Client: The target is the ArnR1-like winged helix-turn-helix domain-containing protein from Planctomycetaceae, and the binder is a nanobody.

Target sequence: MTDCMTDITAPRRLDDSSRRLLEAYAASTAVLLATNPEHDGRIDRLHDVDGLTDDELPMLHGQLLAAGLIEFDLNDRDGGVYSITSEGKRLLSKTSEAESESDAA

Starting nanobody, numbered straight along the chain: DVQLVESGGGSVQAGGSLRLSCAASGRTSGLSHMAWFRQAPGKEREFVVAIRVSDGRTSYADSVKGRFTISVDNAKDTVYLQMNSLKPEDTAVYYCAALKRDPSYGVLYFYWGLGTQVTVSS

Predicted complex (target, then binder):
């Protein structure tokens, strides 16, 4: 009885609010990289996301950071910068796949 | 504080054309980029094209290069997507997006439109 060197955790579904914030980071990064090839993928903190209030944003950022879906870097600029991680991008793709399989029952 | 309203979606046969519009309203000063994304059923929302407002620089996903063209009417805060030579794989909900910067507070604003359906029949 070994864990097979793999932590087999059922894929976590983000709640709707966390997913919306993660999607916004992914989309913002894609736009900036597309129009500036020298951009390093680190972007200012997102403020306005459909369906989220300013009061929710600190908790949601904390949840994404704790899950390793975004990273924070306190640099020379006020407020620091954020980056979506490979795990964050993969989670968004995995959720889409789960939705397409949801009618298997 | 910024609202995006898409229009122009519909159904066409493969090889056909559609033109999507996205009108931005509200507090649009500071908009730095406008973009189109799309989402087919069971897939993640994917990048299609972006334009940087300051200089008009554009970038297209490889799958649409040569067929899709973005343009901007700065006087009306409106972006257009001309879609030619449409293929069944272009079937998706198309979302307008806008990026707004506020460097004074170190924040970035990202806005989605509501989406418009494009269906391409073979």
């Amino acid at each position: 009885m070994t864990d097979c060197m793999t932590d087999i955790t059922a894929p976590r579904r983000l709640d709707d609010s966390s997913r919306r914030l993660l999607e916004a980071y992914a989309a913002s990064t894609a736009v900036l990289l597309a129009t500036n090839p020298e951009h390093d993928g680190r972007i200012d903190r997102l403020h306005d996301v459909d369906g989220l209030t300013d009061d929710e944003l600190p908790m949601l950022h904390g949840q994404l950071l704790a899950a390793g879906l975004i990273e924070f870097d306190l640099n020379d600029r006020d407020g620091g910068v954020y980056s979506i991680t490979s795990e964050g991008k993969r989670l968004l793709s995995k959720t889409s796949e789960a939705e397409s399989e949801s009618d298997a029952a | 504080d910024v609202q995006l309203v898409e229009s122009g979606g519909g159904s066409v046969q493969a090889g056909g054309s559609l033109r999507l519009s996205c009108a931005a309203s509200g507090r649009t000063s500071g908009l730095s980029h406008m973009a189109w994304f799309r989402q087919a059923p069971g897939k993640e929302r994917e990048f299609v094209v972006a334009i940087r407002v300051s200089d008009g620089r554009t970038s297209y996903a490889d799958s649409v290069k040569g067929r899709f063209t973005i343009s901007v009417d700065n006087a009306k805060d409106t972006v257009y997507l001309q879609m030619n030579s449409l293929k069944p794989e272009d079937t998706a909900v198309y979302y307008c997006a806008a990026l707004k910067r506020d460097p004074s507070y170190g924040v970035l604003y990202f806005y989605w439109g509501l989406g418009t359906q494009v269906t391409v029949s073979s």

The structures and the outcomes discussed here are all computed, and no experiment has confirmed any of them.

Trial 1 makes three replacements in the binder's CDR3: R to Y at position 101, Y to N at position 109 and F to L at position 110. What do the old residues do, and what follows?

Consultant: R101 forms a salt bridge with the target's D44. Y109 packs against H47 and D48 in a target loop. F110 lies on A24, A27 and S28 of a target helix and shares a backbone hydrogen bond with D48. The trio is predicted to bind worse, so the working design stays as it is. Y101 finds no lasting partner, N109 only grazes H47, and L110 keeps just A27. Smaller or uncharged side chains probably grip less here, but the trial cannot say which replacement costs most.

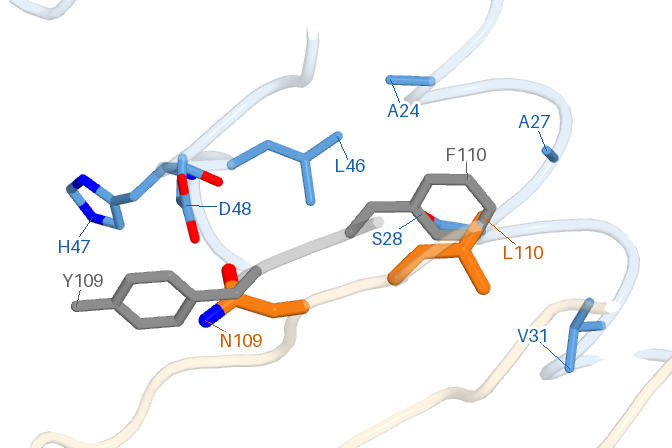
Y to N at position 109 and F to L at position 110, old side chains gray and new ones orange, near target residues A24, A27, S28, V31, L46, H47 and D48 in blue. Only one of the repeated predictions is pictured each time, with dashes for its possible hydrogen bonds; the text goes by what most predictions agree on, which may be fewer bonds.

Client: Trial 2 is a single CDR3 replacement, L to F at position 108. What does the leucine touch?

Consultant: L108 packs on the target's I43, D44 and L46, and its backbone hydrogen-bonds with the backbones of R45 and H47. The phenylalanine comes out behind in the prediction, and L108 remains. F108 packs only on D44 and loses the backbone bond with R45, while the binder's E44, in the framework, loses its contact with the target's S93. The larger aromatic ring probably fits this spot poorly.

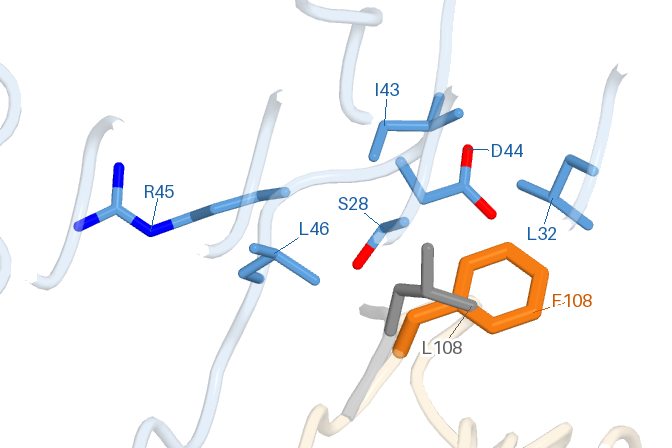
L to F at position 108, with target residues S28, L32, I43, D44, R45 and L46.

Client: Trial 3 puts R in place of Y at position 111, near the end of CDR3. What is there to gain or lose?

Consultant: Y111 packs on the target's D48 and does little else. The arginine is predicted to be helpful, and it joins the working design. R111 packs on both D48 and D50 and forms salt bridges with both. The likely reason is charge: a positive side chain now faces two acidic ones.

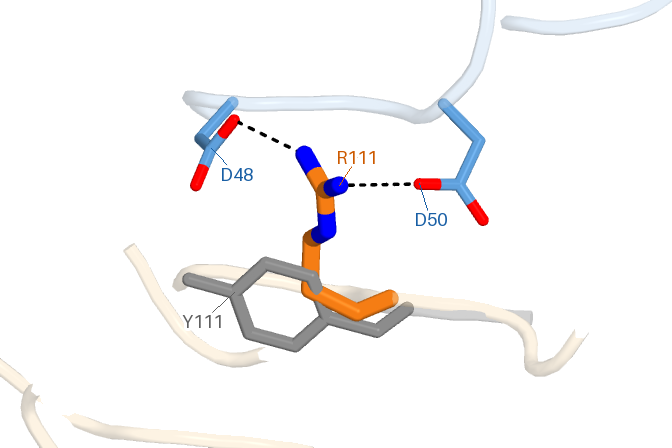
Y to R at position 111, with target residues D48 and D50.

Client: Trial 4 moves to CDR2, with R to N at position 57. Does that arginine matter?

Consultant: R57 makes only slight contact with the target's T35 and P37. Its replacement is predicted to be harmless, neither gaining nor losing, so the working design keeps R57. N57 still brushes T35 but no longer P37. With so little contact to begin with, there is probably little to lose.

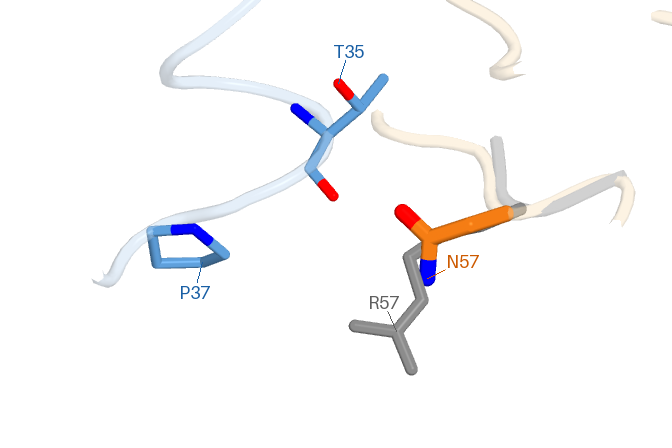
R to N at position 57, with target residues T35 and P37.

Client: Trial 5 replaces V with R at position 107, in CDR3. What is the valine doing?

Consultant: V107 packs on the target's H47. With arginine there, the design comes out ahead in the prediction, so R107 is carried forward alongside R111. The new side chain also packs on H47, and no new partner appears. The contacts therefore don't account for the gain; arginine's greater length may simply give it more surface to lay against the histidine.

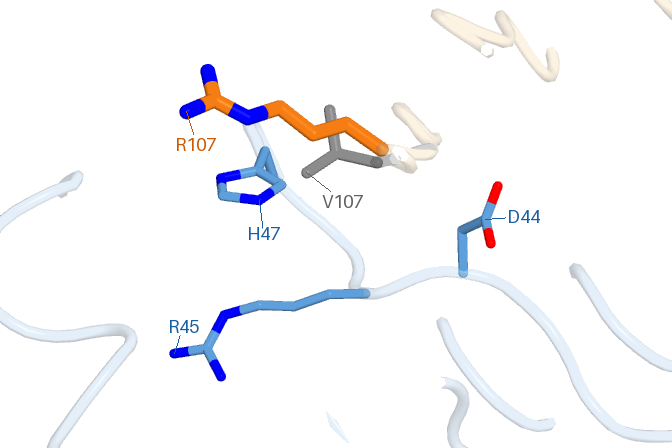
V to R at position 107, with target residues D44, R45 and H47.

Client: Trial 6 is Y to D at position 109, which puts an acid in CDR3 close to an acidic part of the target. How does it fare?

Consultant: Y109 packs on the target's H47 and D48. The aspartate is predicted to make no real difference, and the working design keeps its tyrosine. D109 loses H47 and sits near D48, which carries the same charge. Repulsion would be the natural expectation, but the prediction shows no net cost, and the contacts don't say what offsets it.

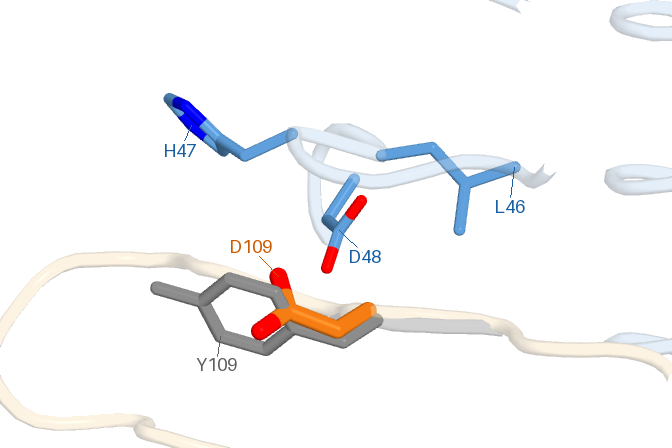
Y to D at position 109, with target residues L46, H47 and D48.

Client: Trial 7 combines R to N at position 57, S to M at position 59 and R to H at position 107. What is at stake?

Consultant: In CDR2, R57 brushes the target's T35 and P37, while S59 packs on A34 and its side chain hydrogen-bonds to A34's backbone. In CDR3, R107 packs on H47. Together the replacements are predicted to be strongly harmful, and none is kept. N57 gains a hydrogen bond to T35's backbone, and H107 gains one to H47, but M59 only packs on A34, and the binder's F47 loses V31. Methionine's nonpolar side chain cannot replace serine's hydrogen bond, which may contribute. N57 alone was harmless in trial 4, so suspicion falls on the other two or on the combination.

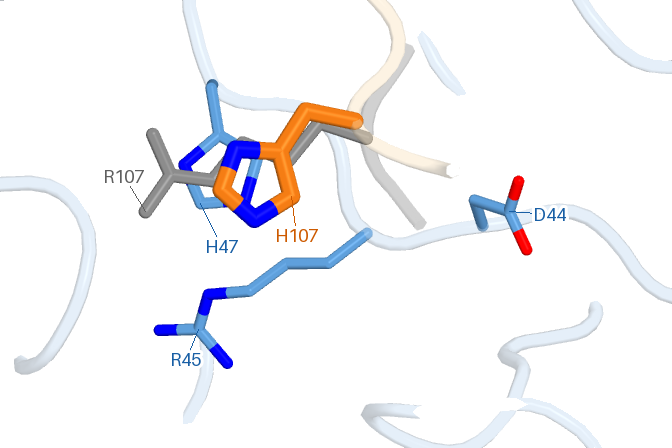
R to H at position 107, with target residues D44, R45 and H47.

Client: Trial 8 stays in CDR3: L to I at position 108, Y to F at position 109, and R back to Y at position 111. What do these three hold now?

Consultant: L108 packs on the target's I43, D44 and L46 and pairs by backbone with R45 and H47. Y109 packs on H47 and D48, and R111 holds D48 and D50 through salt bridges. The trio is predicted to bind much worse, and the working design is unchanged. I108 loses I43 and the backbone bond with R45, F109 keeps both its contacts, and Y111 has a hydrogen bond to D48 but no salt bridge. Losing the positive charge beside two acids probably hurts, though the trial doesn't separate it from the rest.

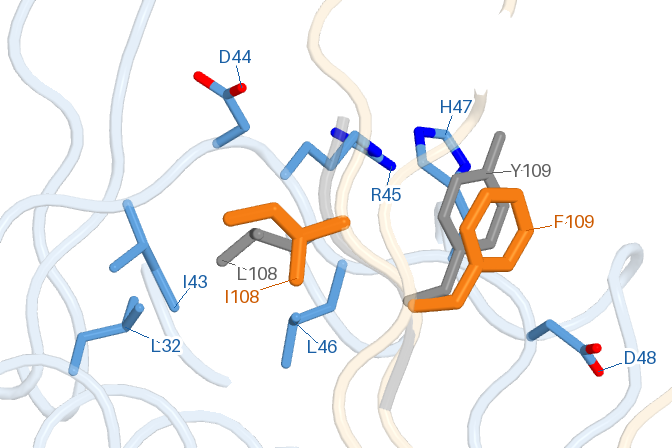
L to I at position 108 and Y to F at position 109, with target residues L32, I43, D44, R45, L46, H47 and D48.

Client: Trial 9 makes R to Y at position 101, Y to T at position 105 and F to L at position 110. Which of these CDR3 residues touch the target?

Consultant: R101 forms the salt bridge with the target's D44, and F110 packs on A24, A27 and S28. Y105 has no steady contact. The set comes out far behind in the prediction and is dropped. Neither Y101 nor T105 finds a partner, and L110 keeps only A24. The binder's L99 gains V31, but L108 loses D44 and its backbone bonds with R45 and H47. Giving up a charged pair and an aromatic ring together is a plausible cause, with the shares unknown.

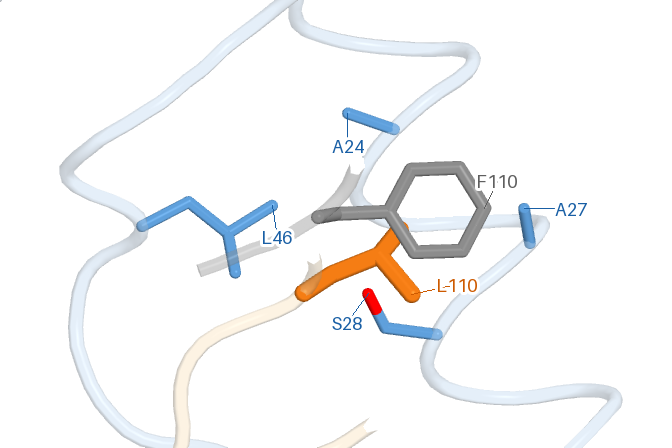
F to L at position 110, with target residues A24, A27, S28 and L46.

Client: Trial 10 tests L to F at position 99, also in CDR3. Is a bigger nonpolar side chain welcome there?

Consultant: L99 packs on the target's L32. The single replacement is predicted to be harmful by a large margin, so L99 stays. F99 leaves L32 for S28 and V31, and the neighboring L108 loses its packing on D44 and its backbone bond with R45. The added bulk probably disturbs how this loop settles.

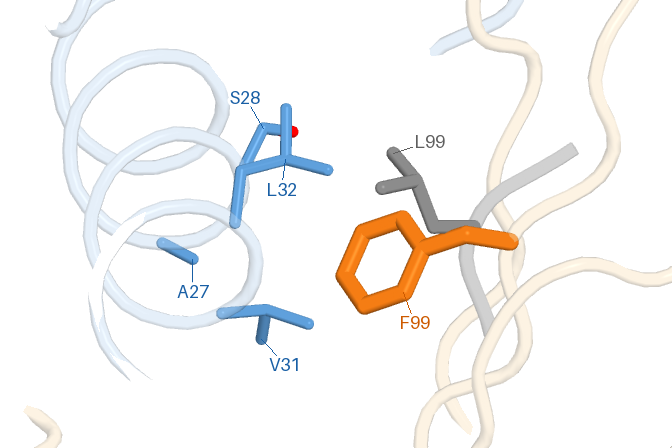
L to F at position 99, with target residues A27, S28, V31 and L32.

Client: Trial 11 repeats L to F at position 108, this time with R107 and R111 in place. Does the new setting change the answer?

Consultant: L108 still packs on the target's I43, D44 and L46, with backbone bonds to R45 and H47. Phenylalanine is again predicted to bind worse, and leucine remains. F108 now packs on L32 and I43, but it loses D44, L46 and the backbone bond with R45. Its contacts differ from those in trial 2, yet the same explanation fits: the ring is probably too large here.

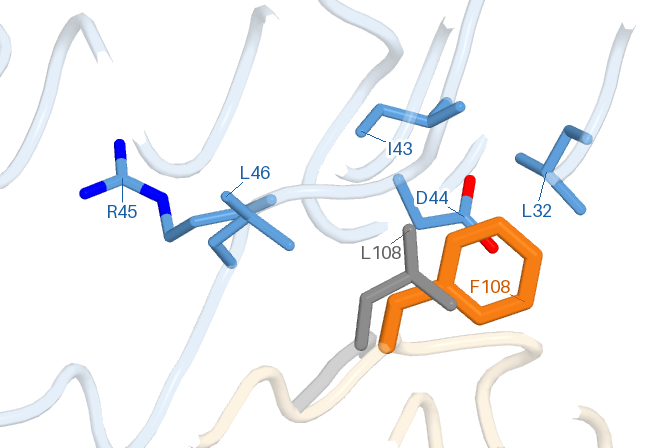
L to F at position 108 in the later working design, with target residues L32, I43, D44, R45 and L46.

Client: Trial 12 replaces H with N at position 33, L with K at position 99 and L with V at position 108. What do the old residues contribute?

Consultant: H33, in CDR1, packs on the target's V31 and T35 and hydrogen-bonds to T35. In CDR3, L99 packs on L32, and L108 has its contacts with I43, D44 and L46 plus the two backbone bonds. The combination is predicted to be severely harmful and goes no further. The model cannot place this variant reliably, so its new contacts can't be read. Putting a charged lysine where leucine met a nonpolar residue may be part of the problem, but nothing isolates it.

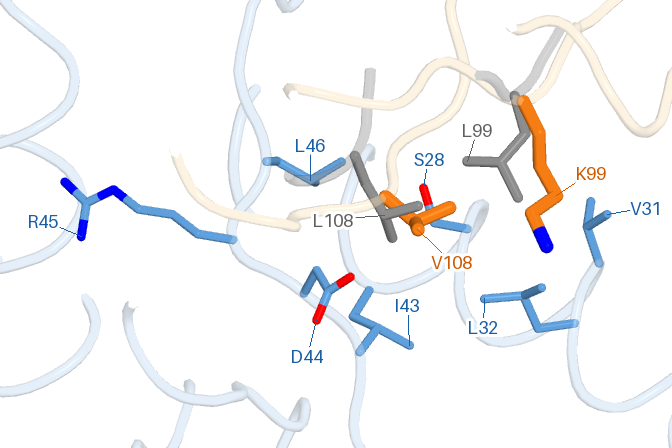
L to V at position 108 and L to K at position 99, laid onto the earlier design's pose, with target residues S28, V31, L32, I43, D44, R45 and L46.

Client: Trial 13 returns to CDR2 with R to Y at position 57. Does an aromatic ring help?

Consultant: R57 barely reaches the target's T35 and P37. Tyrosine leaves the prediction where it was, so it is harmless but not adopted. Y57 packs more firmly on T35 and loses P37. The firmer contact brings no visible gain, probably because this position carries little of the predicted binding.

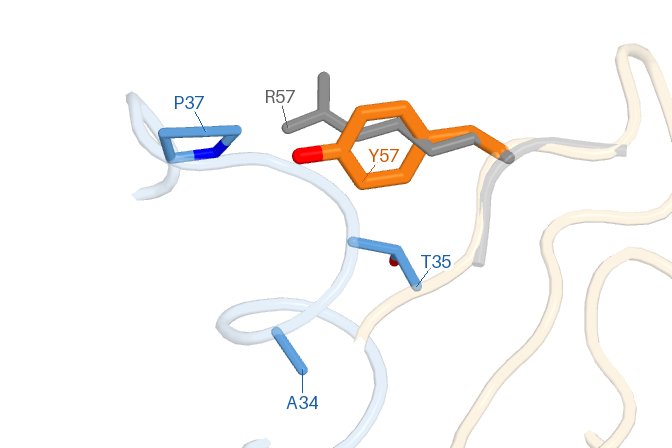
R to Y at position 57, with target residues A34, T35 and P37.

Client: Trial 14 combines R to S at position 57, R back to V at position 107 and F to A at position 110. What could change?

Consultant: R57 has its light touch on the target's T35 and P37, R107 packs on H47, and F110 packs on A24, A27 and S28. The three together are predicted to bind far worse, and the working design stands. Again the model finds no dependable placement, so the new contacts are unknown. Cutting a large aromatic side chain down to alanine removes much nonpolar surface, a likely but unproven contributor.

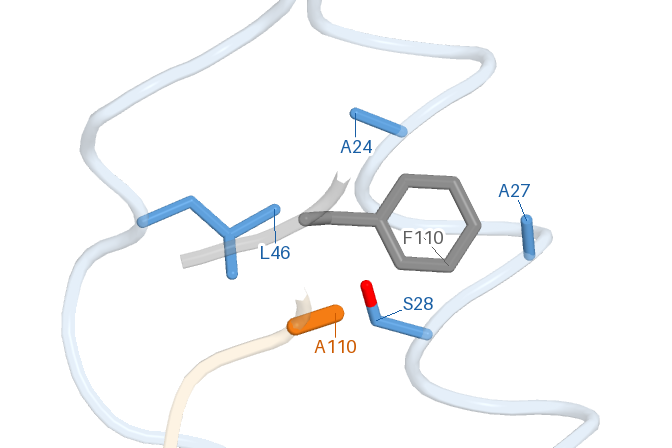
F to A at position 110, with target residues A24, A27, S28 and L46.

Client: Trial 15 tries R to H at position 57. Is this any different from asparagine or tyrosine?

Consultant: The arginine's slight contact with the target's T35 and P37 is all there is to replace. Histidine comes out level in the prediction, and R57 stays. H57 packs on T35 without P37. It seems this edge of the interface accepts varied side chains.

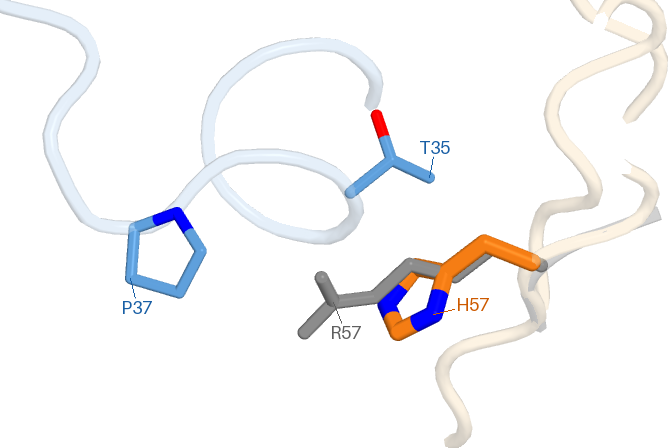
R to H at position 57, with target residues T35 and P37.

Client: Trial 16 makes R to K at position 57, S to G at position 59 and L to T at position 108. What do they put at risk?

Consultant: R57 risks little. S59 has its packing on the target's A34 and its hydrogen bond to A34's backbone, and L108 has I43, D44, L46 and the backbone bonds with R45 and H47. The set is predicted to be helpful, and all three replacements enter the working design. K57 packs on T35, while G59 only skims A34 and T35. T108 keeps I43, L46 and both backbone bonds, and its side chain adds a hydrogen bond to D44's backbone. Threonine's polar group makes that bond possible where leucine's could not, which may help, but the trial doesn't divide the credit.

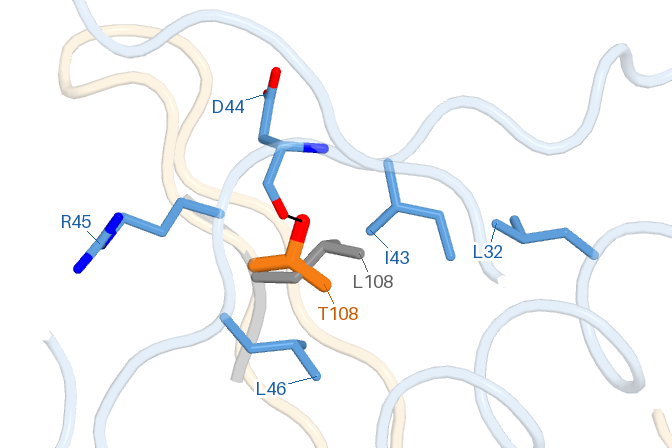
L to T at position 108, with target residues L32, I43, D44, R45 and L46.

Client: Where does that leave the design?

Consultant: The best design overall is the one from trial 16. It carries R111, R107, K57, G59 and T108, and is predicted to bind far better than the start.

Final nanobody: DVQLVESGGGSVQAGGSLRLSCAASGRTSGLSHMAWFRQAPGKEREFVVAIRVSDGKTGYADSVKGRFTISVDNAKDTVYLQMNSLKPEDTAVYYCAALKRDPSYGRTYFRWGLGTQVTVSS

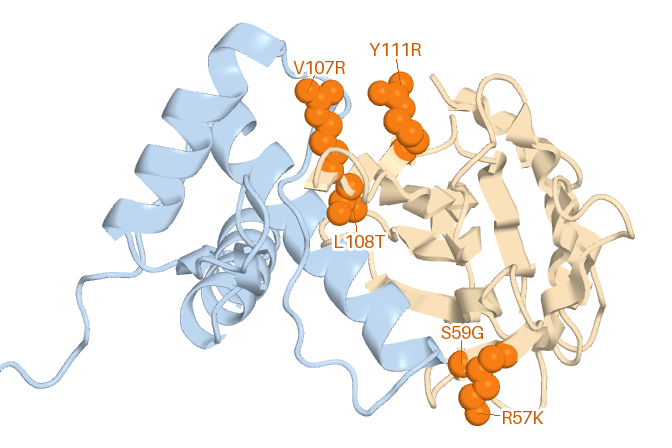
The whole final complex, target pale blue and binder pale orange, with the side chains that differ from the start as orange spheres.

Client: What does this target want from a binder?

Consultant: The predictions favor a nonpolar face against the target's helix, around A27, V31, L32 and A34. The binder's F37, F47, L99, F110 and W112 supply it. At position 99, leucine is favored and phenylalanine clearly is not. At 110, leucine and alanine appear only in losing combinations, so keeping phenylalanine is the cautious choice.

Beside the acidic D48 and D50, they favor a positive side chain at 111, the clearest lesson here. Arginine is also favored at 107 against H47, for reasons the contacts leave open. Charge is not a complete guide, since an acid at 109 is predicted to be harmless.

Position 108 should keep its backbone bonds with R45 and H47. Phenylalanine is disfavored there in both settings, and threonine looks promising, though it was tested only in company. Position 57 tolerates asparagine, tyrosine and histidine. At 59, glycine came with a gain and methionine with a loss, neither tested alone.

H33 and R52, which both hydrogen-bond to T35, are worth keeping, although R52 was never varied and H33 only within a failed set. Replacing R101 accompanied two losses, but its salt bridge with D44 is not among the final design's contacts, so its value remains uncertain.